# Designing a minibinder against a Clostridium STAS-like domain

The target is a STAS-like domain-containing protein from Clostridium.

Target sequence: MEIMISDILQSDSAVSVNQGDVVYKQLFSEINLIKSQNTKEDIIIHFDNITDLTTAFLNNSIAKLFLNFDQEYLLSHLKFQGFTNKTHINLLKLSLSNAIIFTQSKEVN

Starting minibinder: DEEEIEELARLALRVWRAANGDDPDDPDEFHEFLGALLLAVPLRALRRYLRARREGEGEEAERALRRIVRRARRVYRFFRRIQ

Predicted starting complex, target first:
Amino acid sequence: MEIMISDILQSDSAVSVNQGDVVYKQLFSEINLIKSQNTKEDIIIHFDNITDLTTAFLNNSIAKLFLNFDQEYLLSHLKFQGFTNKTHINLLKLSLSNAIIFTQSKEVN
Amino acid sequence: DEEEIEELARLALRVWRAANGDDPDDPDEFHEFLGALLLAVPLRALRRYLRARREGEGEEAERALRRIVRRARRVYRFFRRIQ
Repeated sequence: MEIMISDILQSDSAVSVNQGDVVYKQLFSEINLIKSQNTKEDIIIHFDNITDLTTAFLNNSIAKLFLNFDQEYLLSHLKFQGFTNKTHINLLKLSLSNAIIFTQSKEVN
Repeated sequence: DEEEIEELARLALRVWRAANGDDPDDPDEFHEFLGALLLAVPLRALRRYLRARREGEGEEAERALRRIVRRARRVYRFFRRIQ
């Protein structure tokens, strides 16, 4: 399964919390569909054509998946392509790192 | 405390060997893996492993180590492929 952020948003800017919610809802629906079909399909998220990117967007879109889905599944199947610059890669890594740390503090065993 | 730091350093080397099959020979790659280990595994889990090992609970220590290695390797590989 492949998702293009710029197509979902109809924009080359992915900066707001509201835009994050739009992308998150699409991803949530698609991941649940994949899991209901019991397929081992990868989820490829494309950053092609995105010129502006913020952690506000990332925290409320991709990183939020780690709060609501099995992390081992996401770590295995979630993939990214099409970054236009290295700063965007670092913003994504920061957003995902914070989500992983946050879920560890909430874990009950 | 110095003893805990030394034990964590030895644990990082054990996790590396379990994940890669040999000793680290690239300090930058080892430091990235150490970062992934500290990110992926709660400090509490690392301390539980160290306690089990010190107290001679070999089977418990082995199980704890396998969980740590699996998680650290998974997180490390996930972040490396973000390009």

Every structure and binding effect described here is a computer prediction, not a measurement.

## The contact surfaces of helices 2 and 4

The first trial puts isoleucine in place of the binder's Leu39, and predicted affinity for the target goes up. Both residues sit in helix 2, rest against the target's Ser97, Ile100 and Ile101, and make a backbone hydrogen bond to its Gln104. The contacts do not explain the gain, though a side chain that branches nearer the backbone may fit this patch more snugly. The Ile39 variant becomes the working design.

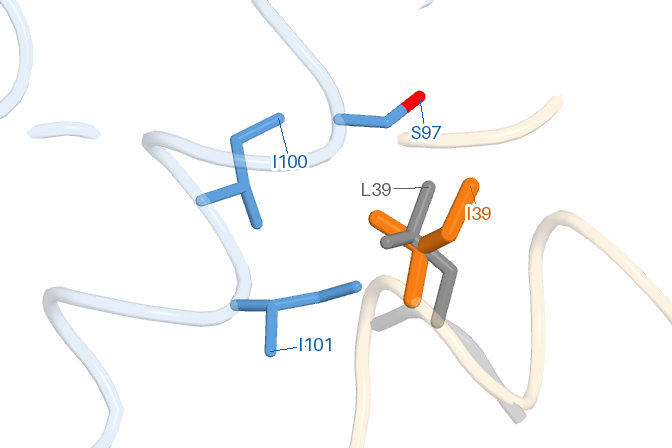
Isoleucine in place of Leu39 beside the target's Ser97, Ile100 and Ile101, with the old side chain gray, the new one orange and target residues blue. Dashes in these pictures mark polar contacts in a single prediction; a bond that most other predictions lack is treated as absent in the text.

With phenylalanine in place of Ile39, serine in place of Ala40, glutamate in place of Phe79 and aspartate in place of Ile82, the design is predicted to be a far inferior binder. No reliable bound arrangement emerges. In the working design, Phe79 of helix 4 lies against the target's Lys93, Leu96, Ser97 and Ile100, while Ile82, in the tail, meets its Phe80, Leu92 and Lys93. Burying carboxylates on this largely nonpolar surface is probably costly even with a lysine nearby, but no swap is tested alone.

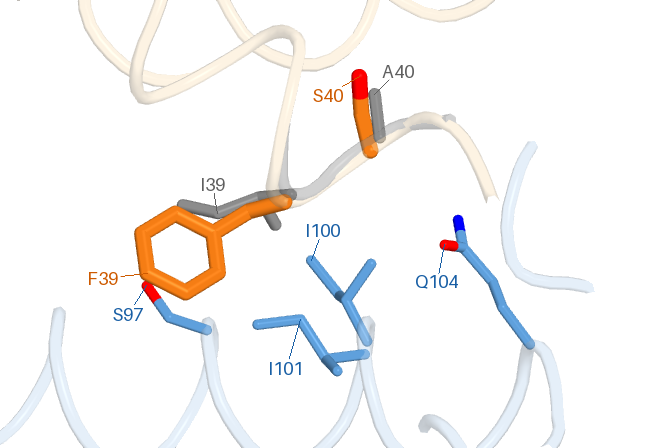
Phenylalanine in place of Ile39 and serine in place of Ala40, laid onto the earlier pose near the target's Ser97, Ile100, Ile101 and Gln104.

The likely effect of phenylalanine in place of Ile39, serine in place of Arg44, tyrosine in place of Phe78 and glutamate in place of Arg81 is that binding gets much weaker. The binder's Phe78 nestles among the target's Phe66, Leu75, Leu78, Phe80 and Leu96. Tyrosine gains a hydrogen bond to the backbone of target Leu78 but loses Phe80 and Leu96, while the bulky Phe39 gives up Ile101 and reaches Phe66 and Leu96. The arginines' hydrogen bonds to the target backbone, from position 44 to Gln104 and from 81 to Leu75, also vanish. Any of these changes could contribute.

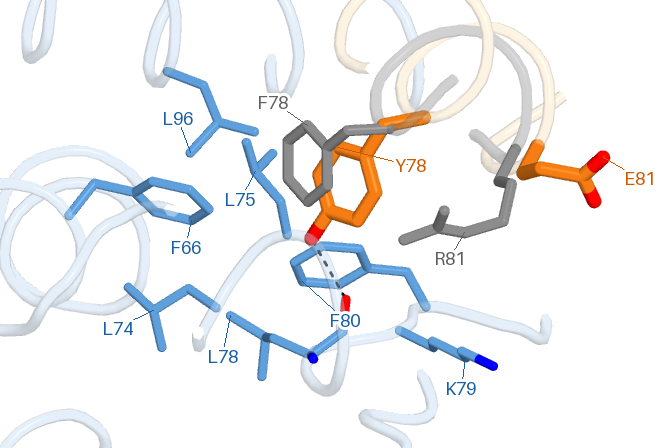
Tyrosine in place of Phe78 and glutamate in place of Arg81, with the target's Phe66, Leu75, Leu78, Lys79, Phe80 and Leu96.

Next comes glutamate in place of Ile5; relative to the working design, predicted binding is essentially unchanged. Neither side chain at this helix 1 position makes lasting contact with the target, which probably explains why a charge is tolerated. The swap is not kept.

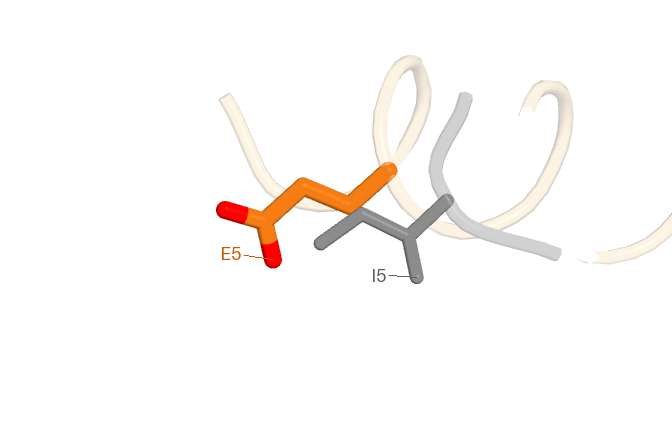
Glutamate in place of Ile5, with no target residue near enough to draw.

The predicted affinity of a variant with leucine in place of Phe78 and serine in place of Gln83 comes out behind that of the working design. The binder's new leucine holds on to the target's Leu78 but loses Phe66, Leu75, Phe80 and Leu96. Position 83 only grazes the target with either residue. The likelier cause is therefore that leucine, although hydrophobic, cannot span the surface that the aromatic ring covers.

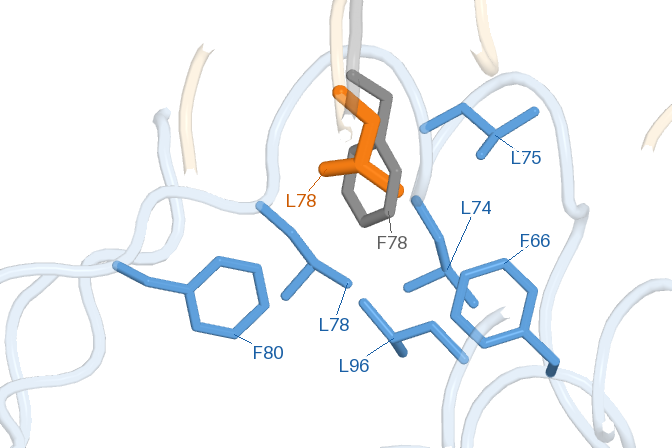
Leucine in place of Phe78, with the target's Phe66, Leu75, Leu78, Phe80 and Leu96.

## Around the turn between helices 2 and 3

As for leucine in place of Ile39, proline in place of Ala40, arginine in place of Leu43 and asparagine in place of Arg44, predicted binding suffers. Leu39, already less favored in the first trial, here loses the target's Ile100. Pro40 preserves the backbone hydrogen bond to target Gln104, but the short Asn44 cannot reproduce arginine's bond to that residue and only brushes Val108. Position 43 stays clear of the target. The loss may be shared among several swaps.

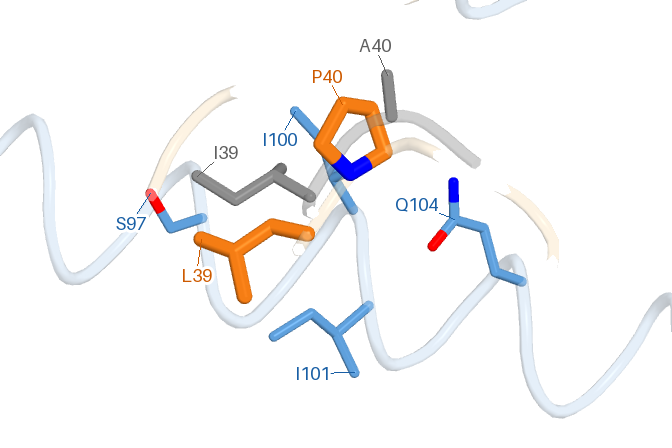
Leucine in place of Ile39 and proline in place of Ala40, beside the target's Ser97, Ile100, Ile101 and Gln104.

With valine in place of Pro42 and alanine in place of Val75, predicted affinity goes down. Pro42, in the turn, lightly touches the target's Gln104, and valine lets go of it. In helix 4, Ala75 only skims the target Leu75 on which Val75 rests. The binder also shifts: its Ile39 leaves the target's Ser97, Ile100 and Ile101, and new contacts from its Phe30, Leu37 and Val41 apparently fail to compensate. Either a looser turn or the smaller side chain could cause the movement.

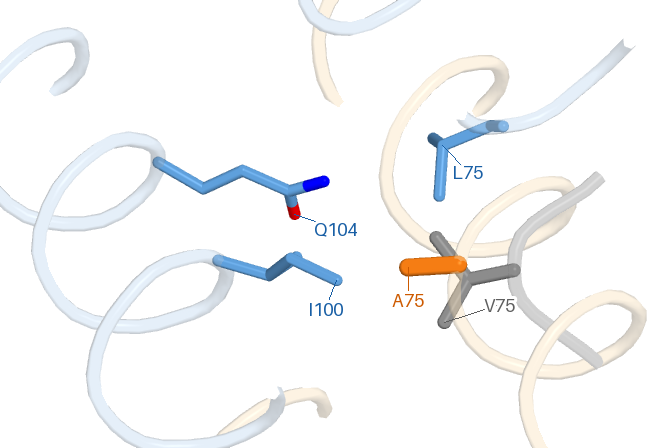
Alanine in place of Val75, near the target's Leu75, Ile100 and Gln104.

With isoleucine in place of Pro42 and glutamate in place of Phe79 installed, the design is expected to prove a far poorer binder. The prediction cannot settle on a bound position. Glu79 has now accompanied this result twice, suggesting that the surface around the target's Leu96 needs a nonpolar partner. However, Pro42 was also replaced in the previous, weaker variant, so it may share responsibility.

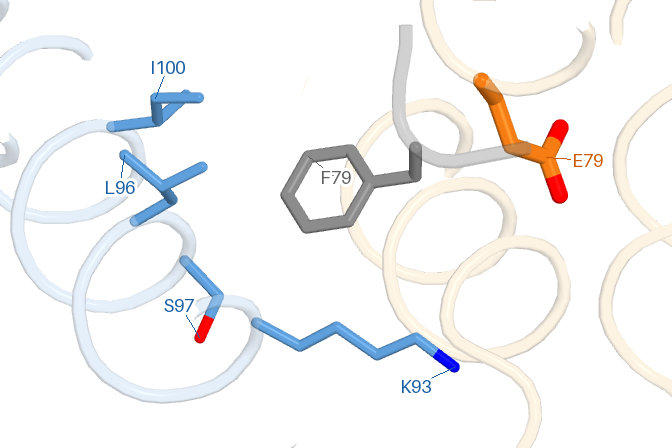
Glutamate in place of Phe79, with the target's Lys93, Leu96, Ser97 and Ile100.

The likely effect of histidine in place of Leu43 is that binding gets weaker. Neither residue holds a steady contact with the target, so contacts offer no explanation. Arginine here also belonged to a weaker variant, and leucine may help seat the start of helix 3 within the binder.

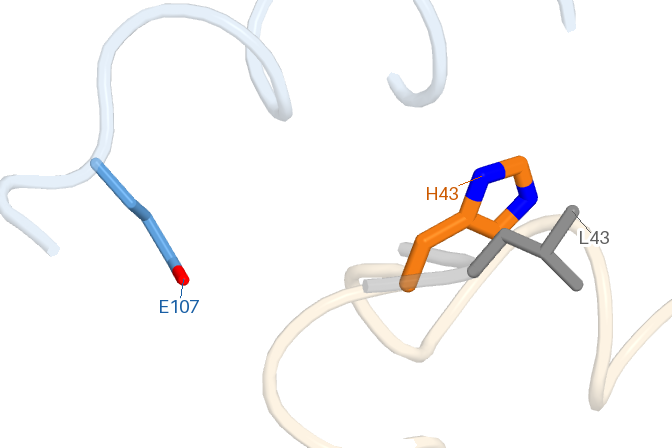
Histidine in place of Leu43, near the target's Glu107.

## Helix 4 and the flanks of the interface

The next trial has alanine in place of Arg81; relative to the working design, predicted binding stays about the same. Arginine hydrogen-bonds to the backbone of target Leu75 and leans on Lys79, but also brings its positive charge close to that lysine. Alanine removes the attractions and the repulsion together, and these may roughly cancel. Arg81 stays.

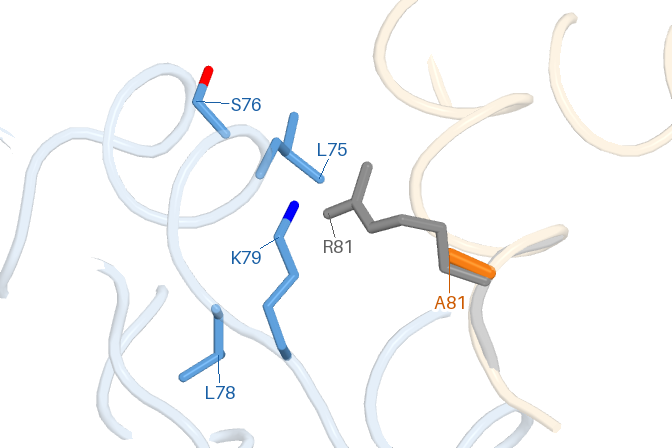
Alanine in place of Arg81, with the target's Leu75, Ser76, Leu78 and Lys79.

A variant with alanine in place of Ile39, lysine in place of Arg44, glutamine in place of Arg47 and methionine in place of Gln83 comes out behind the working design in predicted affinity. Ala39 retains only the target's Ile101, losing Ser97, Ile100 and the backbone bond to Gln104. Lys44 lies against target Val108 but lacks arginine's hydrogen bond, while positions 47 and 83 make little or no contact. A methyl group seems too small at 39, although that swap is not isolated.

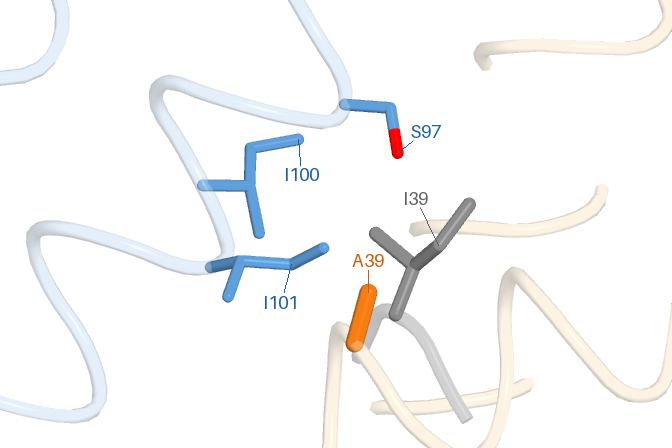
Alanine in place of Ile39, beside the target's Ser97, Ile100 and Ile101.

In the case of methionine in place of Arg74, predicted binding is largely unaffected. Arginine forms a salt bridge with the target's Glu72 and rests on its Leu75; methionine lies against both without a charge. The binder's Arg71 also loses its bridge to Glu72, but Arg70 forms one, which may make up the difference. The working design is unchanged.

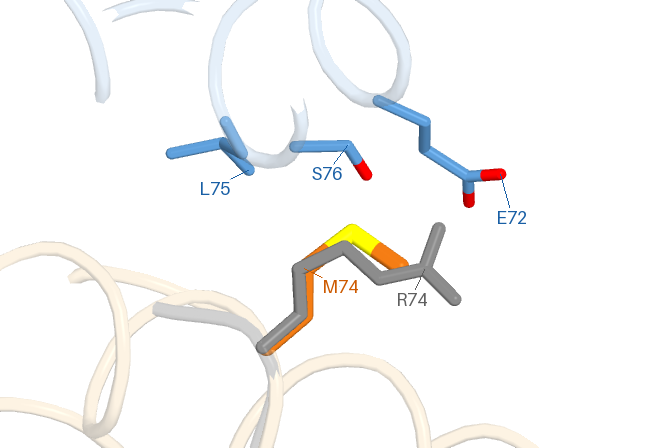
Methionine in place of Arg74, with the target's Glu72, Leu75 and Ser76.

With glutamine in place of Gly35, valine in place of Ile39, alanine in place of Arg73 and methionine in place of Arg74, predicted affinity goes up. Val39, branched like isoleucine, keeps all the same target partners. Met74 repeats the rearrangement that was neutral alone, and the binder's Val75 leaves target Leu75. Gln35 and Ala73 make no steady contact, although replacing a flexible glycine could stabilize helix 2. The gain cannot be assigned to one swap, and all four enter the working design.

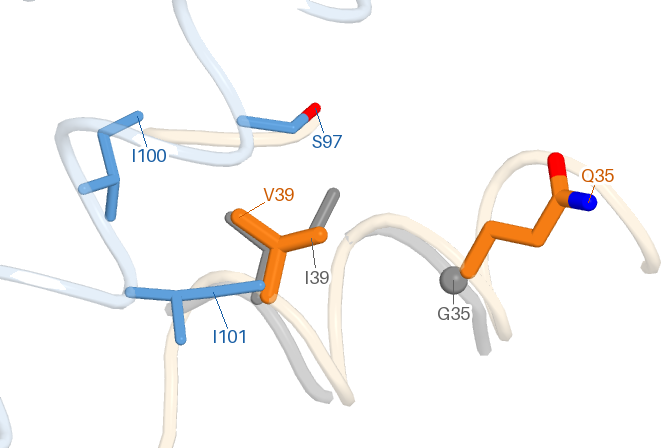
Valine in place of Ile39 and glutamine in place of Gly35, with the target's Ser97, Ile100 and Ile101.

With isoleucine in place of Ala45 installed, the design is predicted to be a roughly equivalent binder. The larger side chain in helix 3 just reaches the target's terminal Asn109, and the binder's Arg81 adds a hydrogen bond to the backbone of target Leu78. These peripheral contacts seem to be worth little, and Ala45 remains.

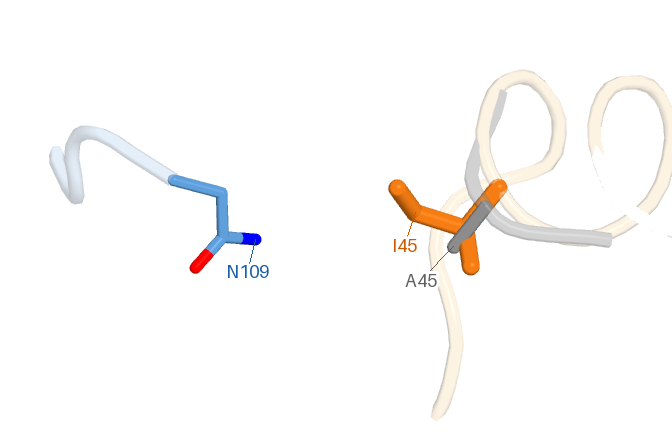
Isoleucine in place of Ala45, near the target's Asn109.

The likely effect of methionine in place of Ala40, glutamate in place of Phe78, phenylalanine in place of Arg81 and leucine in place of Ile82 is that binding gets far weaker. No dependable complex is predicted. Glu78 is the leading suspect, since it puts a charge where the ring meets the target's Phe66, Leu75, Phe80 and Leu96. The other swaps also alter contact positions and cannot be cleared.

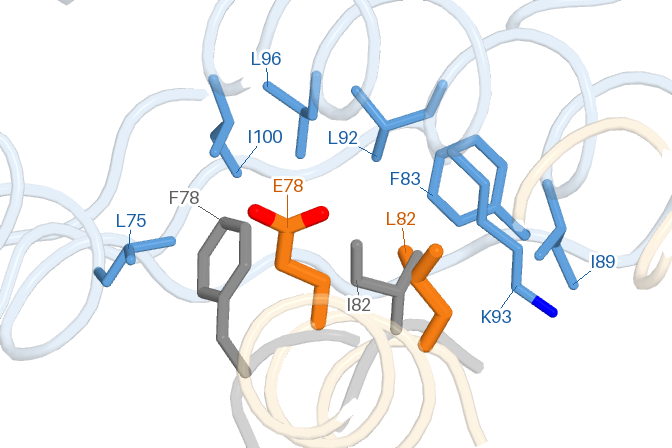
Leucine in place of Ile82 and glutamate in place of Phe78, with the target's Leu75, Phe83, Ile89, Leu92, Lys93, Leu96 and Ile100.

## The helical framework and the interface rim

Next is leucine in place of Ala64; relative to the working design, predicted binding holds level. This part of helix 4 does not reach the target. The binder's Arg81 gains a hydrogen bond while its Pro42 and Phe79 lose some packing, with no evident net effect. The swap is set aside.

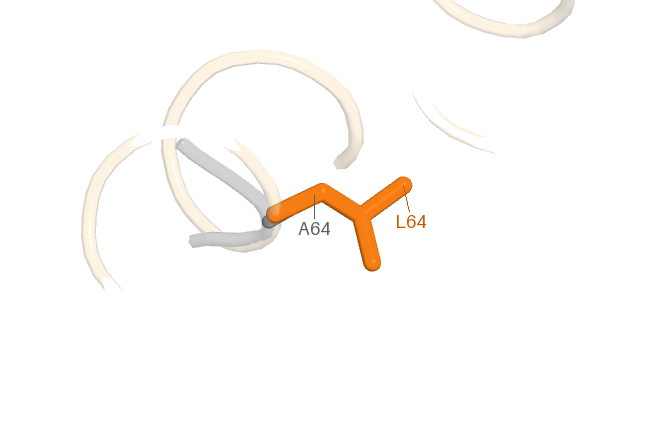
Leucine in place of Ala64, with no target residue close enough to show.

The predicted affinity of the variant with alanine in place of Glu59 comes out about even with the working design. This helix 4 position also lies off the interface. A new contact between the binder's Arg44 and the target's Val108 brings no apparent benefit, and Glu59 stays.

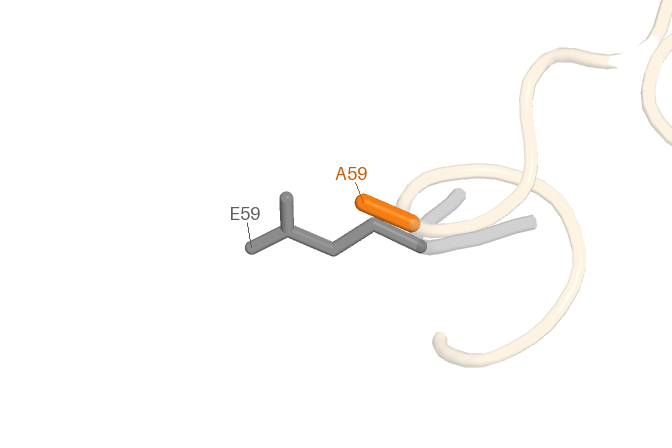
Alanine in place of Glu59, with no target residue within drawing range.

As for isoleucine in place of Ala19 and glutamine in place of Arg80, predicted binding improves. Neither position, in helices 1 and 4 respectively, steadily touches the target. The binder's Arg44 gains target Val108 and its Phe79 loses target Ile100, but each change has also appeared in a neutral trial, so the contacts leave the gain unexplained. Better internal packing or less crowding of positive charge is possible. Both swaps are carried forward.

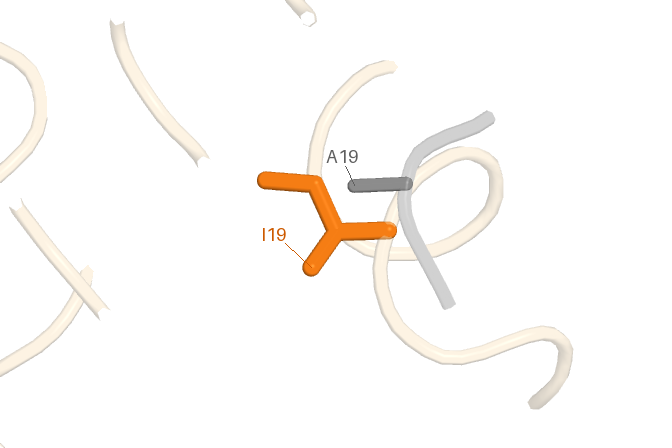
Isoleucine in place of Ala19, with no target residue near enough to appear.

With alanine in place of Phe30, phenylalanine in place of Leu34, glutamine in place of Arg44 and isoleucine in place of Val69, predicted affinity goes down sharply. Gln44 loses the hydrogen bond to the target's Gln104 backbone and only grazes Val108. Target Ile100 trades contact with the binder's Val39 for Phe79. Positions 30, 34 and 69 do not hold the target, but resizing these hydrophobic residues may disturb the binder's core. The two explanations cannot be separated, and the swaps are dropped.

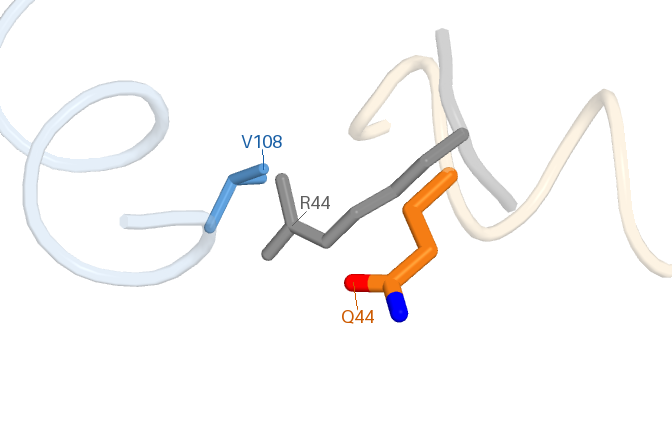
Glutamine in place of Arg44 near the target's Val108, with the old binder laid onto the new pose.

## What the target wants from a binder

The best design carries Ile19, Gln35, Val39, Ala73, Met74 and Gln80. It is predicted to bind far better than the start, with a confidently modelled interface.

Final sequence: DEEEIEELARLALRVWRAINGDDPDDPDEFHEFLQALLVAVPLRALRRYLRARREGEGEEAERALRRIVRRAAMVYRFFQRIQ

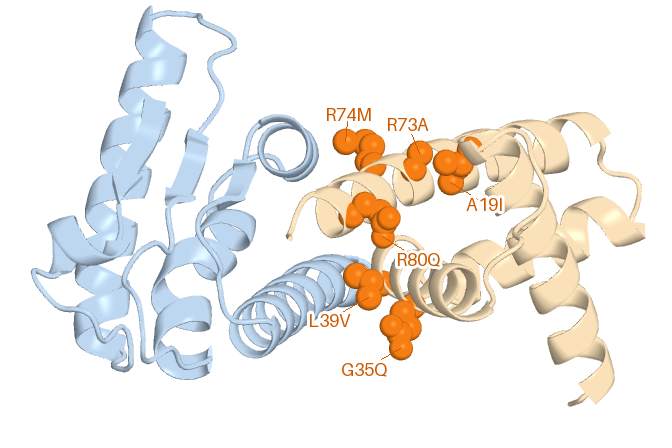
The whole final complex, with the target pale blue, the binder pale orange and side chains that differ from the start as orange spheres.

The predictions favor a hydrophobic anchor at the end of helix 4. The binder's Phe78 covers the target's Phe66, Leu75, Leu78, Phe80 and Leu96, its Phe79 lies against Lys93 and Ser97, and its Ile82 meets Phe80, Leu92 and Lys93. Variants with acidic residues at these positions, or leucine or tyrosine at 78, all fare worse, though always alongside other swaps.

At binder position 39, the predictions favor a compact, beta-branched side chain, isoleucine or valine, against the target's Ser97, Ile100 and Ile101. Leucine does less well, and alanine and phenylalanine appear only in poorer variants. The target's Gln104 is held by the backbone of binder residues 39 and 40, by Pro42 and by Arg44. That proline and arginine are best retained, as is the neighboring Leu43.

The charged rim is more forgiving. Binder position 74 accepts arginine or methionine, with an arginine from the binder pairing with target Glu72 in either case, and position 81 tolerates alanine. Swaps away from the target can still help or hurt, so the predictions favor caution with hydrophobic framework residues such as the binder's Phe30, Leu34 and Val69.